The binder covered a stretch of β-sheet and an adjoining loop on a bacterial Activator of Hsp90 ATPase 1 family protein. The strands offered a tryptophan amid polar and small nonpolar side chains, and the loop a phenylalanine beside a glutamate. All structures and binding effects here were computed, not measured.

Target: MKQIPSAPEIAIVSGDFEQFSPQELYDYFTQVDLLTQWWPKEAEIDLKVGGQYRMSWPENDWHLRGEYTALEPGVHLGFTWAWDHEPSNSLRKQVDIWFQPLFENGGRLAAHHGPFDTSENDQSSRQGIVEGWIHFGMRLAGLKDGNSE

Starting binder: MSEEEKRREYEETKEEVAEELEFWKELVEEFEKKNPGLSKRLKRLYKQYEKYYEKFLKLDPGSELVEQILVLFEEFLEDLDKLAEKLNKEAQ

The two are predicted to dock like this:
């Protein structure tokens, strides 16, 4: 995955996954047994609009929570984003992920993540979000590299 | 961008994408017999962008999701241009 140029208030990251269909990419975000293979160590999901989720990386003490705002298999996934370690008065983030078939094979995933204000702290957070998407996106892509070979 | 400029961009994109989707649909039909594999791949792309377009029509022009779908449409139009160049070469 790579960062797409955008206004400072939004982070956009996109990646092509030749071995994953748009539906498979969606499933890797929405099914706990698939999600925990690449992103969080642990997850709990109530998969409905307004349903809540929690994701955890216990070794880092990272705990993420939110609720689903859109659930359109293979098309669009929307959810809110809040870290347990951030102040409760922090602006709540929104993530929207769009899935697209590639012409030859596989799928594209594009994540829109924000908002961020222009403060140094929030721009540093934006950079961390971008780096996180790139890092874990490589893990997702790697799940099918050499798995059956 | 002002509210008026956002609404103008929405209306212009709405018209442009509708025309391109109709053209793409005709292309899929044209290739159904000539090159079924190409027609199937074109149809898969077309059907996805048709879903984005249906969603776009239901959203308020000032919505953040409209801005996101506009990016998808820009990619769609670029993909069409590249494919049209390939097909023109094959039609000789």
């Amino acid at each position: 995955m790579k960062q797409i140029p955008s206004a400072p208030e939004i982070a956009i990251v996109s990646g092509d996954f030749e071995q994953f269909s748009p539906q498979e990419l969606y499933d890797y975000f929405t099914q706990v047994d698939l999600l925990t293979q690449w992103w969080p160590k642990e997850a709990e999901i109530d998969l409905k609009v307004g349903g809540q989720y929690r994701m955890s990386w216990p070794e880092n003490d990272w705990h993420l929570r939110g609720e689903y705002t859109a659930l359109e298999p293979g098309v669009h996934l929307g959810f809110t984003w809040a870290w347990d370690h951030e102040p409760s008065n922090s602006l709540r983030k929104q993530v929207d992920i769009w899935f697209q078939p590639l012409f030859e094979n596989g799928g594209r995933l594009a994540a829109h993540h924000g908002p961020f204000d222009t403060s140094e702290n929030d721009q540093s957070s934006r950079q961390g979000i971008v780096e996180g998407w790139i890092h874990f996106g490589m893990r997702l892509a790697g799940l099918k590299d050499g798995n059956s070979e | 961008m002002s509210e008026e400029e956002k609404r103008r961009e929405y209306e212009e994109t709405k018209e442009e994408v509708a025309e391109e989707l109709e053209f793409w649909k005709e292309l899929v039909e044209e290739f159904e017999k000539k090159n079924p594999g190409l027609s199937k791949r074109l149809k898969r792309l077309y059907k996805q962008y048709e879903k984005y377009y249906e969603k776009f029509l239901k959203l308020d022009p000032g919505s953040e999701l409209v801005e996101q779908i506009l990016v998808l449409f820009e990619e769609f139009l670029e993909d069409l241009d590249k494919l049209a160049e390939k097909l023109n070469k094959e039609a000789q």

The 92-residue minibinder made contact through helices 2 and 3. Its Y52, K55, Q68, I69 and L72 surrounded target W98, while its L38, R41, L42, L45 and L83 gathered around target F103. Residues below belong to the binder unless marked as the target's.

## Variant 1

L65I+L72I was predicted to diminish binding sharply relative to the start. On helix 3, residue 65 left target H76 and D96 for target W98, which residue 72 still touched. Isoleucine branches closer to the backbone than leucine and may have fitted poorly at either site.

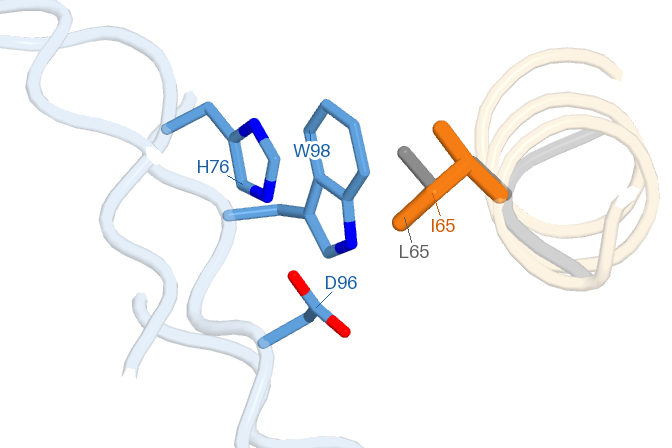
L65I beside target H76, D96 and W98, with the old side chain gray, the new one orange and target residues blue. Dashes in these pictures mark polar contacts in a single prediction; the text follows the consensus of the predictions, so the two can differ.

## Variant 2

R44L+L45F left predicted binding essentially unchanged and was not kept. Residue 44 lost target P101, while the larger F45 added target L102. R41 traded its salt bridge with target E104 for hydrogen bonds to the loop's backbone, so gains and losses may have cancelled.

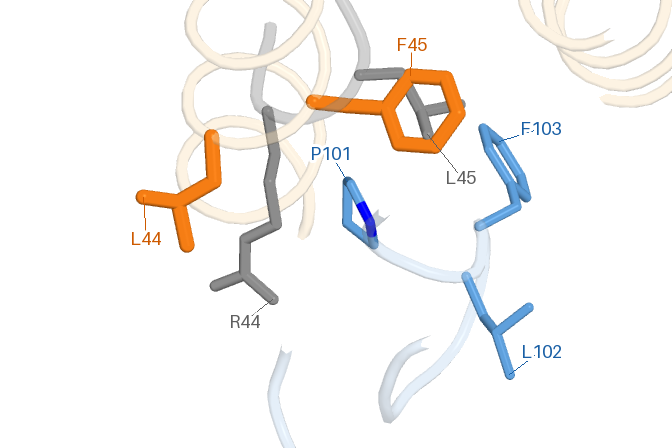
R44L+L45F with target P101, L102 and F103.

## Variant 3

Q48V+Y52F+Q68M+L72F was predicted to impair binding severely, and no reliable complex emerged. The new side chains could not replace the hydrogen bonds from Q48 and Y52 to the target backbone, or from Q68 to target W98, which may have mattered collectively.

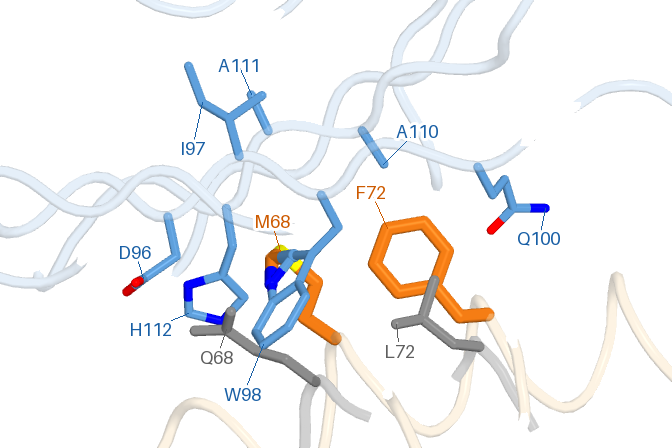
Q68M+L72F near target D96, W98, Q100 and H112.

## Variant 4

L45H+Y52F+K86R+E90R was predicted to improve binding and became the best design so far. R86 formed a new salt bridge with target E104. F52 gave up the hydrogen bond to the target F99 backbone but lay against target V75, W98 and Q100. H45 kept target P101 and lost target F103, while R90 made no lasting contact. Pairing a positive charge with the acidic loop plausibly helped, although no mutation was tested alone.

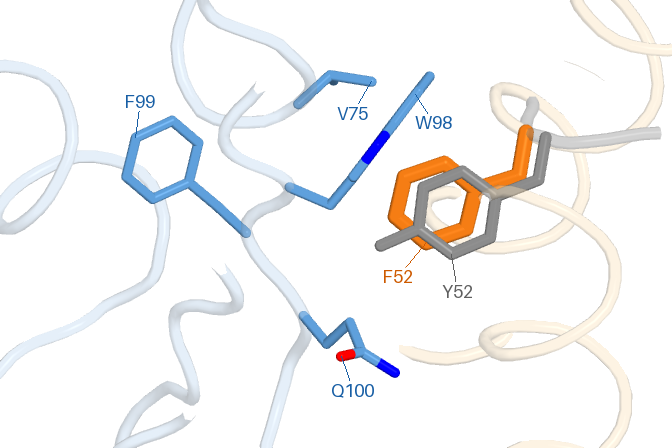
Y52F among target V75, W98, F99 and Q100.

## Variant 5

Built on variant 4, L72V+F76Q was predicted to diminish binding. The smaller V72 still reached target W98 and Q100. Q76 gained a hydrogen bond to target Q100, but Y49 lost its own and W24 left target F103, possibly a poor exchange.

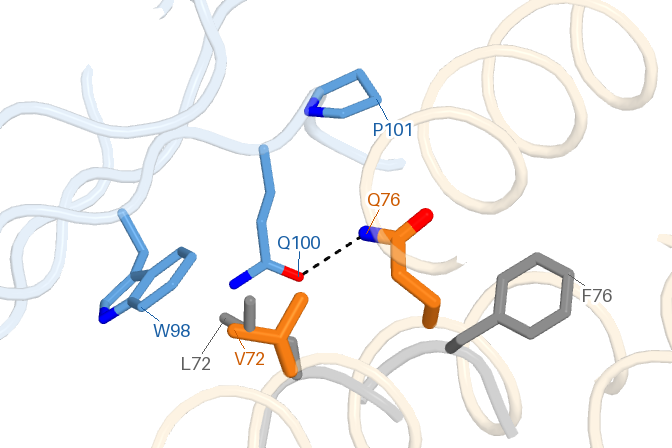
L72V+F76Q with target W98, Q100 and P101.

## Variant 6

L72E+E75D was predicted to impair binding greatly. L72 had covered target W98 and Q100, and E75 had paired with target R108. The binder now sat differently, its new acidic groups pairing with target R139 and K41. A charge beside the tryptophan probably disfavored the original placement.

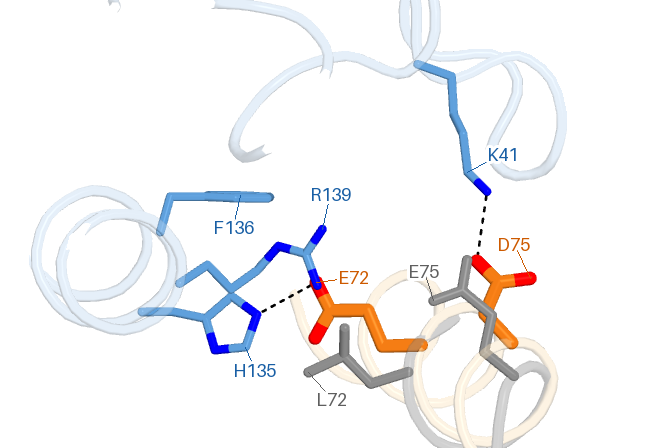
L72E+E75D near target K41, H135 and R139, with the old binder laid onto the new pose.

## Variant 7

For Q68R+L72M, the prediction was much diminished binding, with no dependable placement. Both original residues had rested on target W98, so a long, charged arginine and a flexible methionine may have disturbed the fit around that ring.

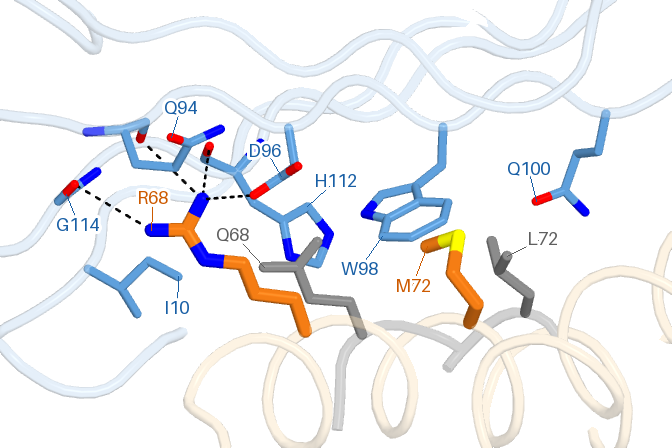
Q68R+L72M near target D96, W98, Q100 and H112.

## Variant 8

K51H+F52M+E75R+D79K was predicted to impair binding heavily, leaving the bound arrangement uncertain. E75R put a positive charge where a salt bridge to target R108 had been, and F52M removed a ring from beside target W98. Either could have contributed.

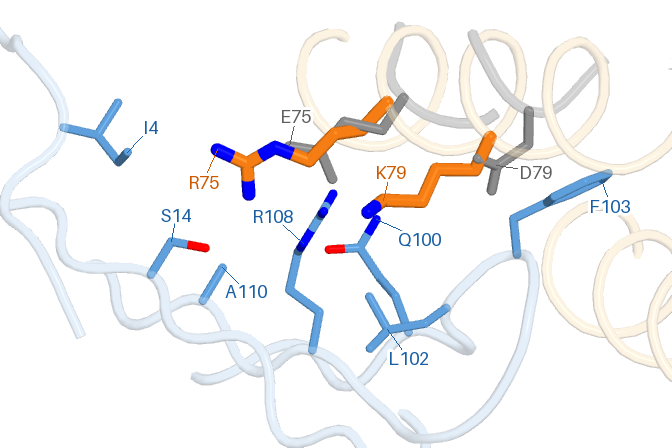
E75R+D79K near target Q100, F103 and R108, with the variant laid onto the earlier pose.

## Variant 9

K51W+K55M was predicted to diminish binding substantially. Residue 51 stayed on target V75. M55 still touched target H76 and W98 but lacked lysine's salt bridge to target E72 and hydrogen bond to target H76. The contacts did not reveal whether those losses or tryptophan's bulk mattered.

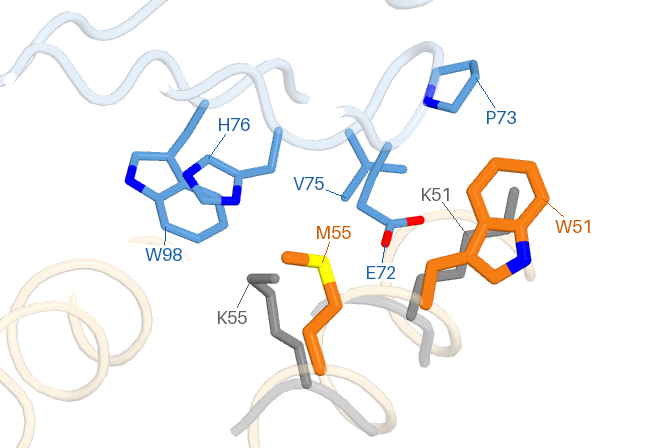
K51W+K55M with target E72, V75, H76 and W98.

## Variant 10

Together, F52Y+K55R+L65F+K82M were predicted to impair binding severely, and gave no trustworthy complex. Three mutations enlarged side chains around target H76 and W98, suggesting crowding, though the starting design had accommodated Y52.

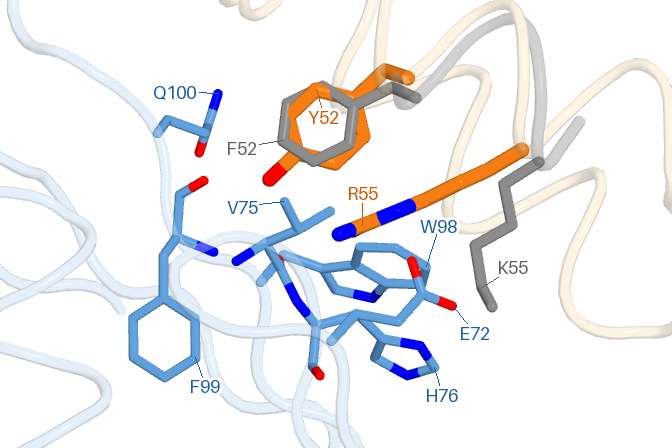
F52Y+K55R near target E72, V75, H76 and W98, overlaid on the earlier pose.

## Variant 11

K55I+V71L was predicted to boost binding, and both mutations joined those of variant 4 in the best design so far. I55 touched only target W98, giving up target E72 and H76, so the salt bridge there appeared dispensable. L71 grazed target I12 and H112, where valine had made no stable contact. L38, R41 and L42 returned to target F103 as D79 and K82 left it. Better nonpolar packing may explain the gain, but neither mutation was isolated.

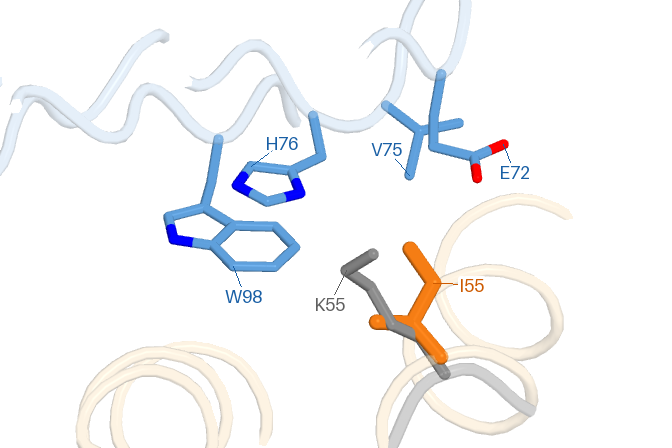
K55I beside target E72, V75, H76 and W98.

## Variant 12

Compared with variant 11, R41D+Q48Y+K51V+Q68H was predicted to impair binding. V51 and H68 preserved their predecessors' contacts. Y48 reached further, to target P22 and V75, but lost the hydrogen bond to the target F99 backbone. D41 brought a negative charge near target E104, and repulsion may explain why W24, L38 and L42 left target F103.

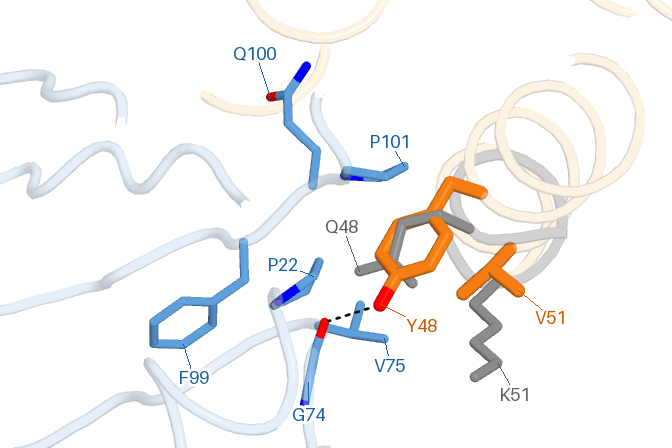
Q48Y+K51V with target P22, G74, V75, F99 and P101.

## Variant 13

R44N+K51M+F52L+L83Y was predicted to diminish binding. N44 lost arginine's hydrogen bonds to the backbone of target F103 and E104, and L52 kept only target W98. M51 and Y83 retained the same partners, so the shorter reach at 44 and 52 was a plausible cause.

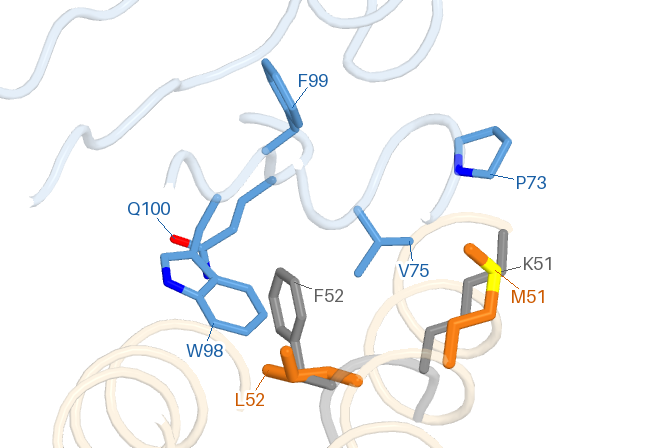
K51M+F52L near target V75, W98 and Q100.

## Variant 14

With R44K+Y49W+F52E+R86G, predicted binding was greatly impaired and the binder could not be placed reliably. Likely liabilities included a charge against target V75 and W98, replacement of the tyrosine bonded to target Q100, and a helix-weakening glycine unable to pair with target E104.

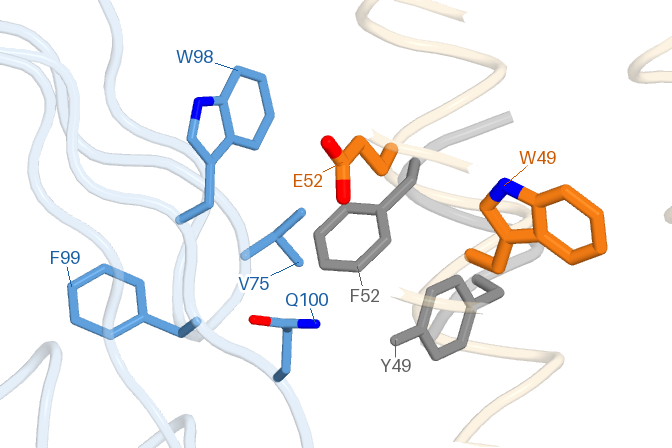
Y49W+F52E near target V75, W98 and Q100, superimposed on the earlier pose.

## Variant 15

K51Y+I55F was predicted to diminish binding steeply, without a convincing bound structure. K51 had lain on target V75 and I55 on target W98. Two aromatic rings a helical turn apart may have been too bulky there.

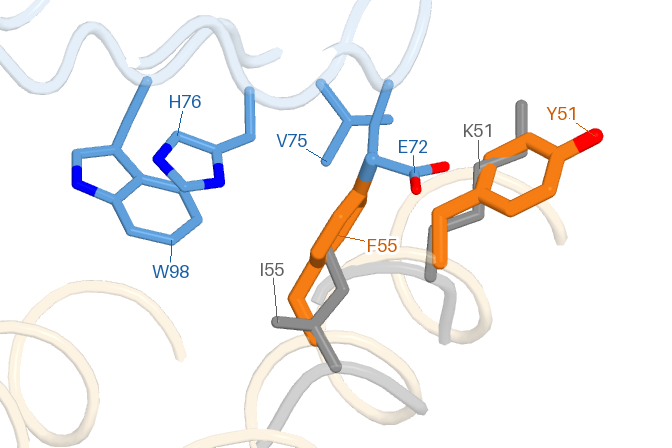
K51Y+I55F with target E72, V75, H76 and W98.

## Variant 16

L38I+R44D+Q68L+L72H was predicted to impair binding strongly, and its placement was unresolved. L68 could not hydrogen-bond to target W98 as glutamine had, H72 made a nonpolar contact site more polar, and D44 put an acid where arginine had held the acidic loop. Any of these may have hurt.

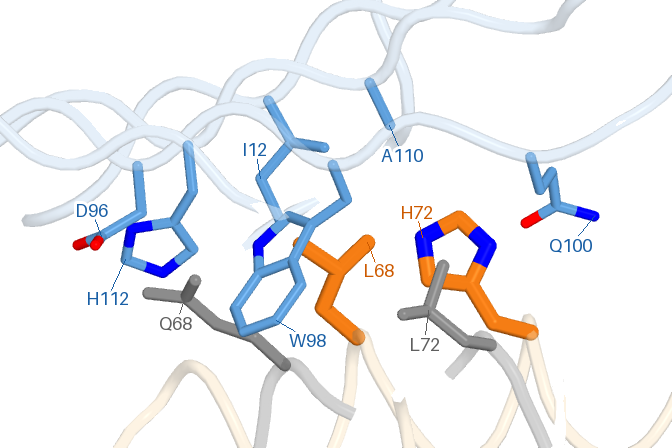
Q68L+L72H near target D96, W98, Q100 and H112.

## What the predictions favored

The best design overall was variant 11, carrying L45H+Y52F+K55I+V71L+K86R+E90R relative to the start.

Final binder: MSEEEKRREYEETKEEVAEELEFWKELVEEFEKKNPGLSKRLKRHYKQYEKFYEIFLKLDPGSELVEQILLLFEEFLEDLDKLAERLNKRAQ

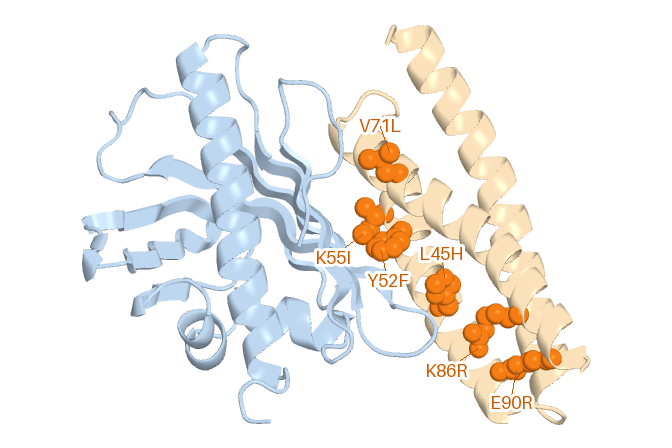
The final complex, with the target pale blue, the binder pale orange and side chains that differ from the start as orange spheres.

The predictions favored a mostly nonpolar rim around target W98: phenylalanine at 52, isoleucine at 55 and 69, and leucine at 72, with L65 and L71 nearby and Q68 supplying a hydrogen bond. A second cluster, W24, L38, R41, L42, H45 and L83, surrounded target F103.

Polar side chains completed the favored interface. Q48 and R44 bonded to the target backbone, Y49 and E75 to target Q100, and salt bridges joined E75 to target R108 and R86 to target E104.

The predictions disfavored variants with acids at 41, 44 or 52, a positive charge at 75, aromatic rings at 51, or any tested replacement of L65, Q68 or L72. Because mutations always came in groups, these single-position preferences remain inferences.